# Interface changes in a minibinder against an AMIN-like domain protein

An aspartate on a strand of the target stands out at this site, surrounded by arginine, glutamine and isoleucine side chains from the binder. The target is an AMIN-like domain-containing protein from Gammaproteobacteria, and the binder is a 66-residue helical miniprotein. All structures and effects on binding described here come from computational prediction, not from measurement.

Target sequence: MARTRLRTAALAVIVPSALAGCAPGADNEPDHSPQAQAVQSAQAPAWTAGIVDRPQPDAPAATLVAVRTGSHDGFDRTVFEFGERLPGYHVEYIDSPVRKCGSGQVTQMAGDGWLEVRMSPAKTHTREGQSTIAERERTPDLPVLSELELTCDFEGVVTWVFGVESPNRYQVRELSSPPRLVIDIKH

Starting binder sequence: MREMSPEELARFLRYVEKEVKKYEREGEEAVKGLSEQEARIYRRMVEAYAEGEEDIAQYLYRRLMR

Structure prediction before any mutation:
Amino acid sequence: MARTRLRTAALAVIVPSALAGCAPGADNEPDHSPQAQAVQSAQAPAWTAGIVDRPQPDAPAATLVAVRTGSHDGFDRTVFEFGERLPGYHVEYIDSPVRKCGSGQVTQMAGDGWLEVRMSPAKTHTREGQSTIAERERTPDLPVLSELELTCDFEGVVTWVFGVESPNRYQVRELSSPPRLVIDIKH
Amino acid sequence: MREMSPEELARFLRYVEKEVKKYEREGEEAVKGLSEQEARIYRRMVEAYAEGEEDIAQYLYRRLMR
């Protein structure tokens, strides 16, 4: 059991040079779909266990219209799809307890860590007041992503918390056509 | 996650360096007496530290030591 990661002579690691070699132009698999082009033209974000913050305080509220999850080779992906634009966002592993905004009520969440994705200005309803998302809580039971729950939808703040089996590094990507905020959590 | 104070960091380092050696030596005997959740957190914490991912190990230490 303990054979695995504790011994992994990941020490071959001493190749931080990979780091330098990769940063500048790690794109170049030019093919597939037009949307893949947009993604490939952007520099890949770093894998981090820290904070990712990109505020947009003056933007109009963005409407969250879909939340999708899936497992991929090497990571679990969550996609937040928006109508016309992306909101600002703040992503951070948080301490227990996990609380809903407004009431402050503790909510029980699966996992050994919790990644909070706070999106603002954002909303989960149309101008007419109809909800734009089907579920406020899911248990996709992916290799790392065990649960996700809407913990805030109040005063232009939409927050989802991911319960994860391990607080592994994650990436945040912005895609267009349609606007999507993509959170990948490493296996 | 908040940064550790110097005192908390010292406690973390003392604990995790000892536990990594213990787990290398004893394997699963080192988690005997821990709940199932505590054992998962412990294993991941020692793994993270051994692989140089100290920030992840610090997060898990706080979970384990609540």
């Amino acid at each position: 059991m303990a054979r695995t990661r504790l011994r992994t002579a990941a020490l071959a690691v001493i190749v931080p040079s990979a780091l330098a070699g990769c940063a500048p132009g790690a794109d170049n698999e030019p093919d597939h779909s037009p949307q893949a082009q947009a993604v490939q033209s952007a520099q890949a974000p770093a894998w981090t266990a820290g904070i990712v913050d990109r505020p947009q305080p003056d933007a109009p509220a963005a409407t969250l219209v879909a939340v999708r999850t899936g497992s991929h080779d090497g990571f679990d992906r969550t996609v937040f799809e928006f109508g016309e634009r992306l909101p600002g966002y703040h992503v951070e592993y948080i301490d227990s307890p996990v609380r809903k905004c407004g009431s402050g009520q503790v909510t029980q969440m699966a996992g050994d860590g919790w990644l909070e994705v706070r999106m603002s200005p954002a909303k989960t309803h149309t101008r007419e007041g109809q909800s734009t998302i089907a579920e406020r809580e899911r248990t996709p039971d992916l290799p790392v992503l065990s649960e996700l729950e809407l913990t805030c939808d109040f005063e232009g703040v939409v927050t989802w918390v991911f319960g994860v089996e391990s607080p592994n590094r994650y990436q945040v990507r912005e895609l267009s056509s349609p606007p999507r905020l993509v959170i990948d959590i490493k296996h | 996650m908040r940064e550790m104070s110097p005192e908390e960091l010292a406690r973390f380092l003392r604990y995790v360096e000892k536990e990594v050696k213990k787990y290398e030596r004893e394997g699963e005997e080192a988690v005997k007496g821990l709940s199932e959740q505590e054992a998962r957190i412990y294993r991941r914490m020692v793994e993270a530290y051994a692989e140089g991912e100290e920030d992840i190990a610090q997060y898990l230490y706080r979970r384990l030591m609540r």

Binder helix 2 meets that aspartate, Asp112, through Gln37, Arg40 and Ile41, and Arg63 joins them from helix 3. Binder Tyr59 and Leu60 lie against target Pro167, while binder Glu53 and Asp55 form salt bridges with target Arg169. Each mutant is made from, and compared with, the best design so far, called the template.

## The outer surface and the loop facing Arg169

Changing binder glutamate 28 to threonine and glutamate 51 to methionine is predicted to leave binding about the same. Position 28 lies in a loop and position 51 in helix 2, and neither holds a lasting target contact before or after. The pose shifts, and the starting design remains the template.

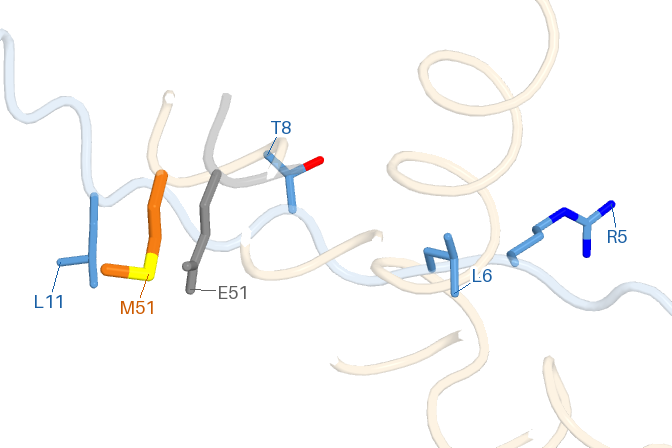
Glutamate 51 to methionine, with the old side chain in gray, the new one in orange and target Arg5, Leu6, Thr8 and Leu11 in blue. Each close-up shows one of several predicted models, with close polar atoms joined by dashes; the text counts only contacts that most of the models share.

A mutant with valine 46 to alanine and glutamate 53 to leucine is expected to reduce affinity sharply. Val46 in helix 2 has no stable target contact, whereas Glu53 in the following loop pairs with target Arg169. The mutant cannot be placed reliably on the target. Leucine cannot form the salt bridge, a plausible cause, although the smaller alanine could also disturb the binder's fold.

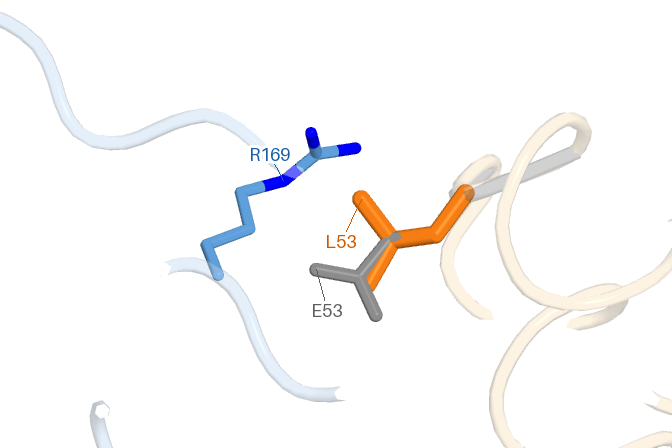
Glutamate 53 to leucine beside target Arg169, with the mutant overlaid on the template's pose.

## Helices 2 and 3 around Asp112

Isoleucine 41 to threonine, together with tyrosine 59 to isoleucine, is predicted to weaken binding. In the template, binder Tyr59 rests against target Tyr93, Gly113 and Pro167 and hydrogen bonds to the backbone of Ile94 and Trp114. Isoleucine contacts target Ala49, Tyr93 and Pro167 but has no hydroxyl for those bonds. Binder Thr41 also loses the contact with target Asp112, as does binder Gln37 its hydrogen bond. In the shifted pose, new bonds from binder Asp55 and Arg66 to the target backbone apparently fail to compensate.

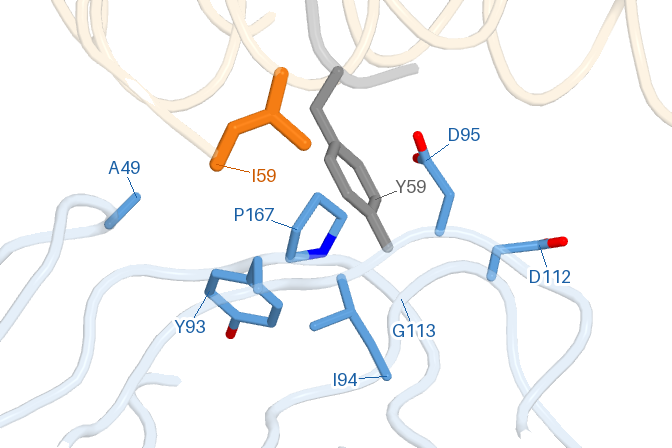
Tyrosine 59 to isoleucine among target residues including Ala49, Tyr93, Ile94, Gly113 and Pro167.

A large loss of affinity is expected from arginine 40 to glutamate with glutamate 51 to aspartate. Binder Arg40 forms a salt bridge with target Asp112 in the template, while Glu51 makes no lasting contact. No dependable pose emerges for the mutant, plausibly because an attractive pair of charges becomes a repulsive one.

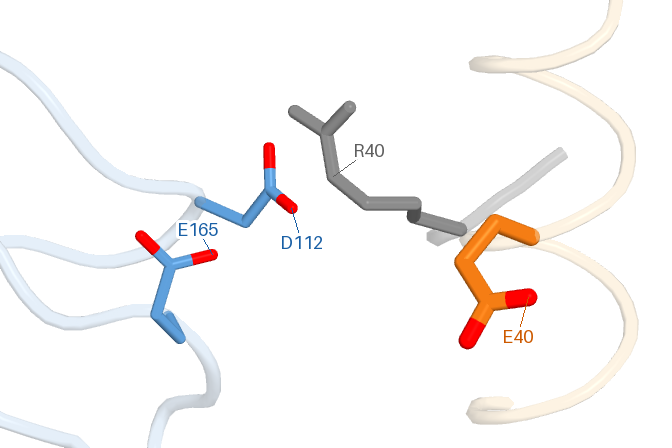
Arginine 40 to glutamate, shown with target Asp112 and Glu165.

Glutamate 47 to tyrosine and glutamate 51 to serine, both in helix 2, have little effect on predicted affinity. Neither glutamate engages the target, and of the replacements only Tyr47 does, against target Leu6. The pose shifts and binder Gln37 loses its hydrogen bond to target Asp112. The changes are not kept.

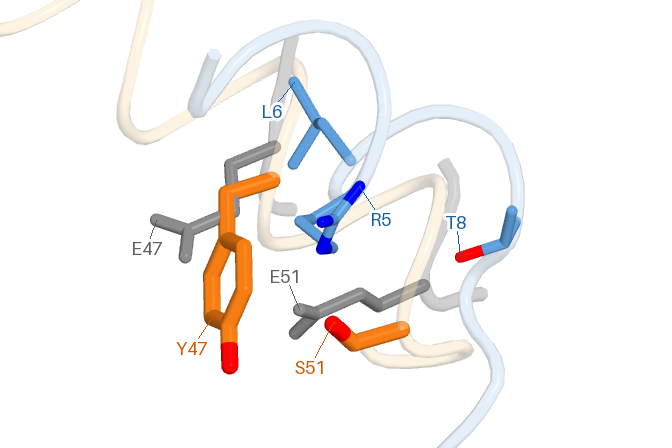
Glutamate 47 to tyrosine and glutamate 51 to serine, shown with target Arg5, Leu6 and Thr8.

With leucine 13 to lysine and isoleucine 41 to leucine, predicted binding is essentially unchanged. Position 13 in helix 1 has no stable target contact, and Leu41 lies against target Asp112 as isoleucine does, suggesting that either aliphatic shape fits. Binder Asp55 gains contact with target Ala49, while the Gln37 hydrogen bond and Arg63 packing at target Asp112 are lost. The template stays the same.

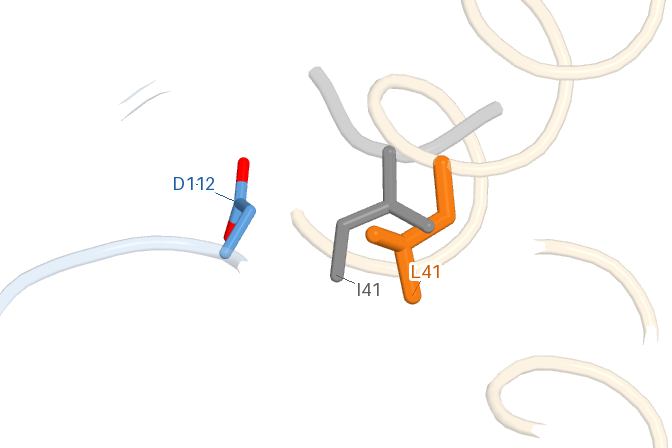
Isoleucine 41 to leucine beside target Asp112.

## The two ends of helix 3

Combining glutamate 28 to methionine with arginine 66 to tryptophan is expected to reduce affinity. The binder's terminal Arg66 only grazes target Ser96, and neither Trp66 nor either residue at position 28 holds a lasting contact. These small differences do not explain the loss.

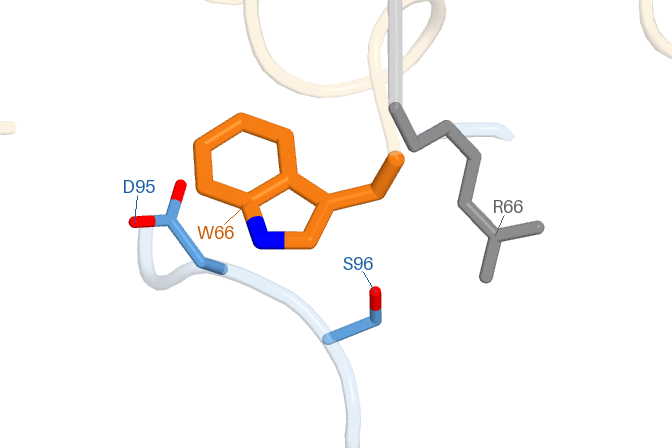
Arginine 66 to tryptophan, shown with target Asp95 and Ser96.

The mutant carrying tyrosine 23 to leucine and aspartate 55 to tryptophan is predicted to bind more weakly. Position 55, early in helix 3, trades its salt bridge with target Arg169 for packing against Ala49. Binder Ile56 gains contact with target Pro167, and binder Arg66 bonds to the target's Ser96 backbone. Position 23 in helix 1 stays out of the interface, so the cost could lie in the binder's internal packing or in the exchange at position 55.

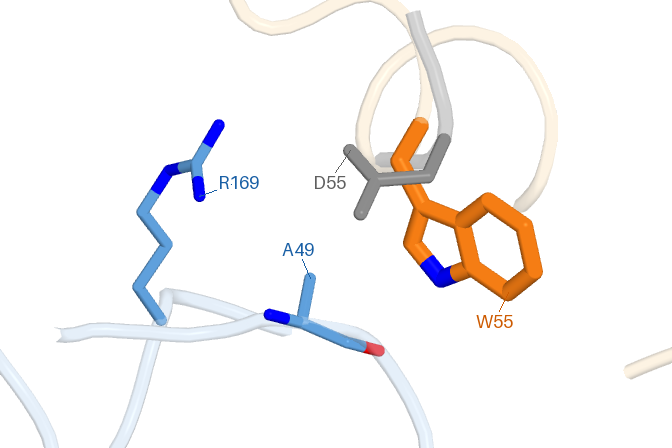
Aspartate 55 to tryptophan, shown with target Ala49 and Arg169.

Aspartate 55 to leucine with arginine 66 to histidine is expected to enhance affinity, and this mutant becomes the template. Leu55 gives up the salt bridge to target Arg169 and settles against Ala49, while binder Ile56 reaches target Pro167. His66 makes no lasting contact in place of the arginine's glancing one. Tryptophan also reaches Ala49, so a nonpolar side chain of moderate size may suit this spot better than a bulky one, though the accompanying changes prevent a clean comparison.

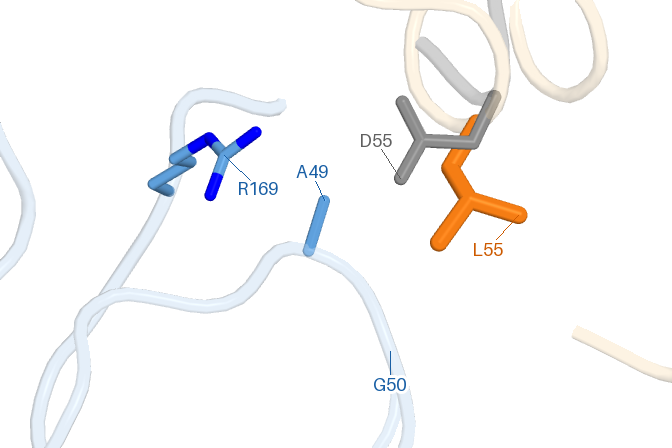
Aspartate 55 to leucine, shown with target Ala49, Gly50 and Arg169.

## The target loop from Pro167 to Arg169

Changing glutamate 53 to aspartate and leucine 55 to glutamate is predicted to weaken binding greatly. The pose shifts, and the shorter Asp53 keeps the salt bridge to target Arg169 but no longer packs against it. Glu55 only brushes target Ala49 and Gly50. Negative charge alone thus seems insufficient here, and reach or nonpolar contact may matter as well.

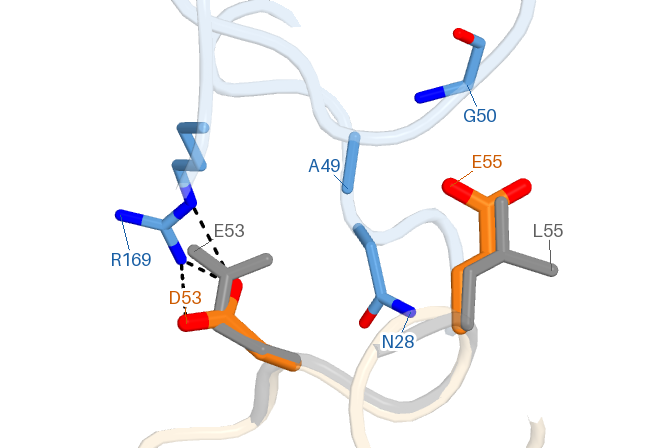
Leucine 55 to glutamate and glutamate 53 to aspartate with target Asn28, Ala49, Gly50 and Arg169, the template overlaid on the mutant's pose.

Predicted affinity falls steeply with arginine 2 to tyrosine and leucine 60 to arginine. In the template, binder Arg2 makes marginal contact with target Glu92, and Leu60 sits against target Pro167. The mutant has no reliable placement. A long, charged side chain probably suits the nonpolar proline ring poorly, although the change at position 2 may contribute.

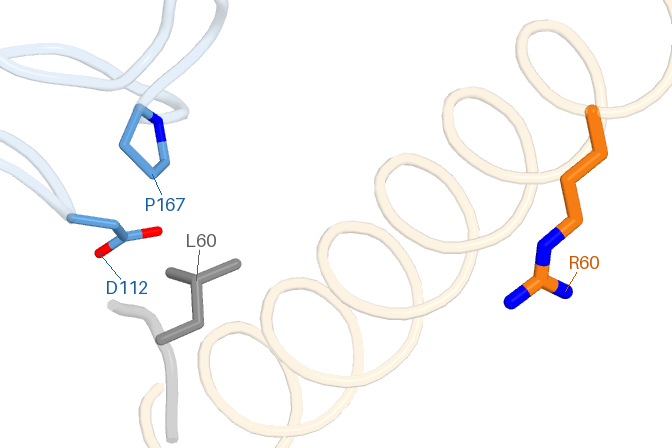
Leucine 60 to arginine with target Asp112 and Pro167, the mutant overlaid on the template's pose.

Glutamate 53 to methionine, paired with arginine 62 to methionine, is expected to reduce affinity severely. Binder Arg62 only skims target Asp95, whereas Glu53 both lies against target Arg169 and pairs with its charge. The mutant's pose is uncertain. Methionine offers length without charge, which again points to the salt bridge.

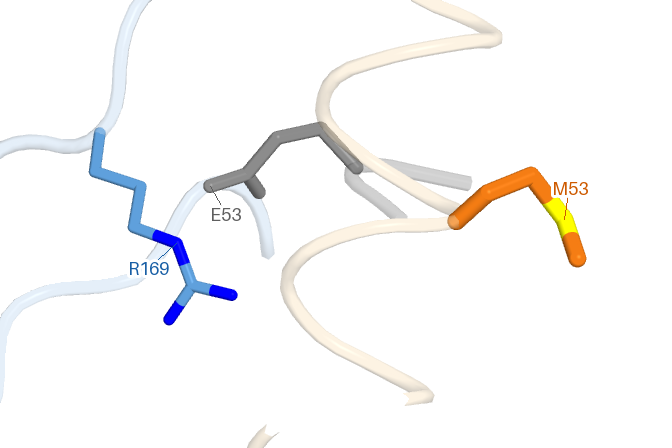
Glutamate 53 to methionine beside target Arg169, with the mutant overlaid on the template's pose.

Much weaker binding is predicted for glutamate 53 to tryptophan with arginine 63 to methionine. These side chains can supply neither the salt bridge to target Arg169 nor the hydrogen bond that binder Arg63 donates to the backbone of target Asp112. No trustworthy pose is found, and the two effects cannot be separated.

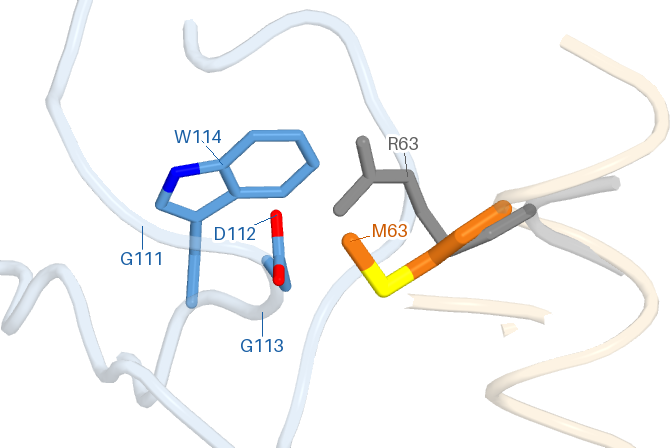
Arginine 63 to methionine with target Gly111, Asp112, Gly113 and Trp114, the mutant overlaid on the template's pose.

## The target segments around Asp95 and Asp112

Arginine 63 to glutamine with histidine 66 to arginine is predicted to strengthen binding greatly, and both changes enter the template. Where Arg63 lies against target Asp112 and Trp114, Gln63 instead hydrogen bonds to target Asp95 and the Ser96 backbone. The restored Arg66, unlike histidine, engages this loop too, resting on Asp95 and bonding to the backbone and side chain of Ser96. As the pose shifts, binder Gln37 gains a bond to the backbone of target Gly111, and binder Arg44 loses its packing against target Ser166. Because Arg66 hardly reaches the target in the starting design, the smaller, neutral Gln63 may help the binder's terminus settle onto the loop.

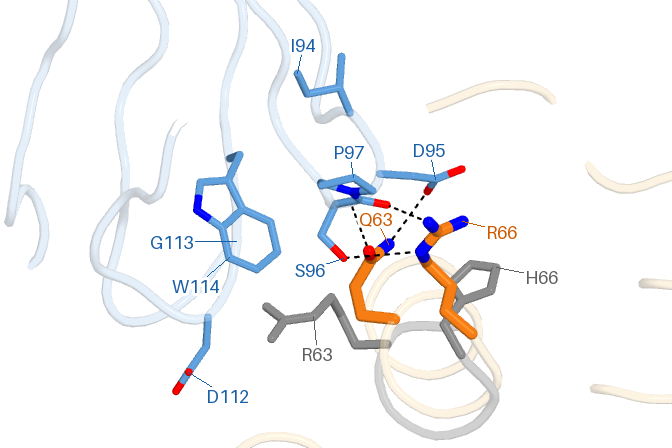
Arginine 63 to glutamine and histidine 66 to arginine among target residues including Asp95, Ser96, Asp112 and Trp114.

Changing tyrosine 59 to valine and leucine 60 to valine is expected to reduce affinity drastically. Both original residues cover target Pro167, and the tyrosine also bonds to the backbone of target Ile94 and Trp114. The mutant cannot be positioned with confidence. Valine is shorter, lacks a hydroxyl and is less favorable in a helix, any of which could contribute.

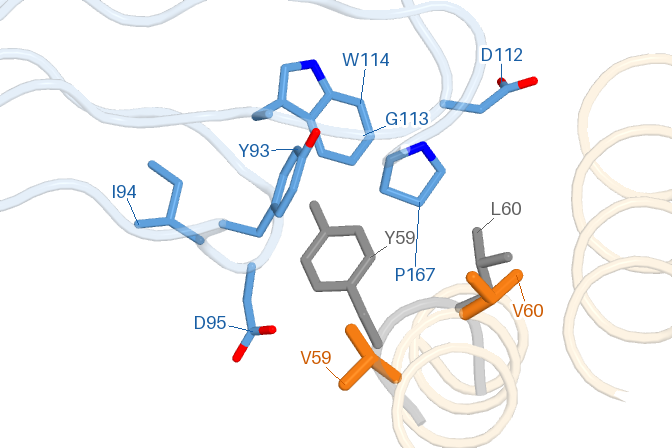
Tyrosine 59 to valine and leucine 60 to valine with target residues including Tyr93, Ile94, Trp114 and Pro167, the mutant overlaid on the template's pose.

For glutamine 37 to valine with arginine 40 to asparagine, the prediction is far weaker binding. Val37 loses the hydrogen bonds to target Gly111 and Asp112, and Asn40 retains only a faint contact in place of the salt bridge. Binder Arg44 leaves target Asn168 for Asp112 and the Glu165 backbone, apparently without making up the loss. Earlier mutants tolerate losing the bond from Gln37 to Asp112, which hints at a larger role for Arg40, though neither change is tested alone.

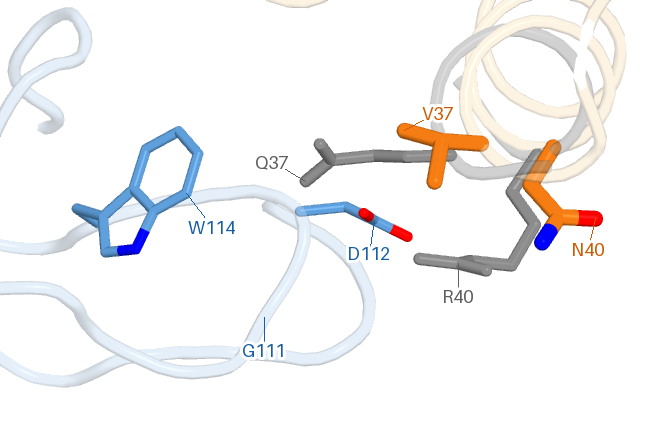
Glutamine 37 to valine and arginine 40 to asparagine, shown with target Gly111, Asp112 and Trp114.

Isoleucine 41 to arginine together with glutamine 63 to arginine is predicted to weaken binding sharply. In the template, Ile41 lies against target Asp112 and Gln63 bonds to target Asp95 and Ser96, but the mutant yields no reliable pose. Arg63 may undo the arrangement at that loop, and extra arginines near binder Arg40 and Arg44 may crowd the site with positive charge.

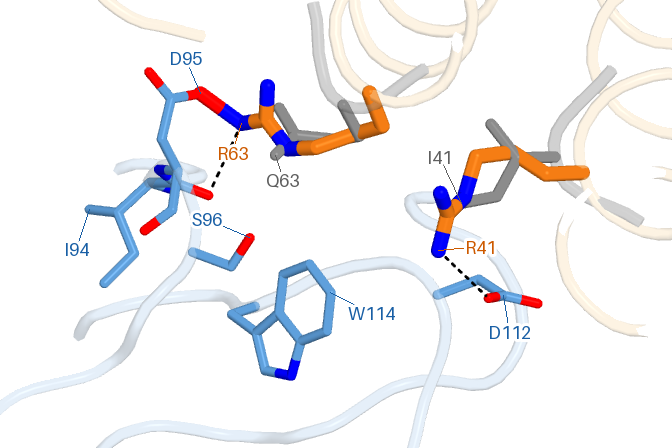
Glutamine 63 to arginine and isoleucine 41 to arginine, shown with target Ile94, Asp95, Ser96, Asp112 and Trp114.

## The whole interface

The best design differs from the start by aspartate 55 to leucine and arginine 63 to glutamine. Its interface is modelled with confidence, and it is expected to bind far more strongly than the starting design.

Final binder sequence: MREMSPEELARFLRYVEKEVKKYEREGEEAVKGLSEQEARIYRRMVEAYAEGEELIAQYLYRQLMR

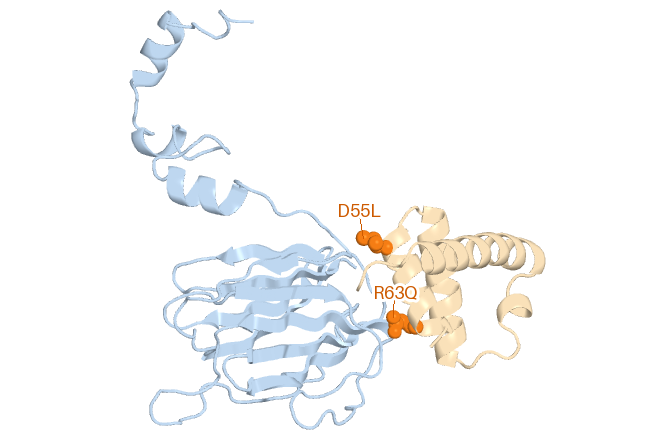
The final complex, with the target in pale blue, the binder in pale orange and the side chains that differ from the start as orange spheres.

The predictions favor a nonpolar center flanked by specific polar contacts, although every mutant carries two changes and individual roles remain inferences. At the center, they favor binder Tyr59 for its ring and its hydrogen bonds to the target backbone, with Leu60 against target Pro167. Around target Asp112, they favor a positive Arg40 and an isoleucine or leucine at position 41, supported by Gln37. Binder Arg44 adds hydrogen bonds to target Ser166 and Asn168, and the backbone of binder Met1 bonds to target Glu92 and Tyr93.

On one flank, the preferred binder offers Glu53 to target Arg169 and a medium-sized nonpolar Leu55 to target Ala49. On the other, it offers Gln63 and Arg66 together as hydrogen-bonding partners for target Asp95 and Ser96. The predictions disfavor mutants that neutralize or shorten Glu53, remove the positive charge of Arg40, replace Tyr59 with a smaller aliphatic residue, put arginine at position 41 or 60, or put tryptophan at position 55 or 66.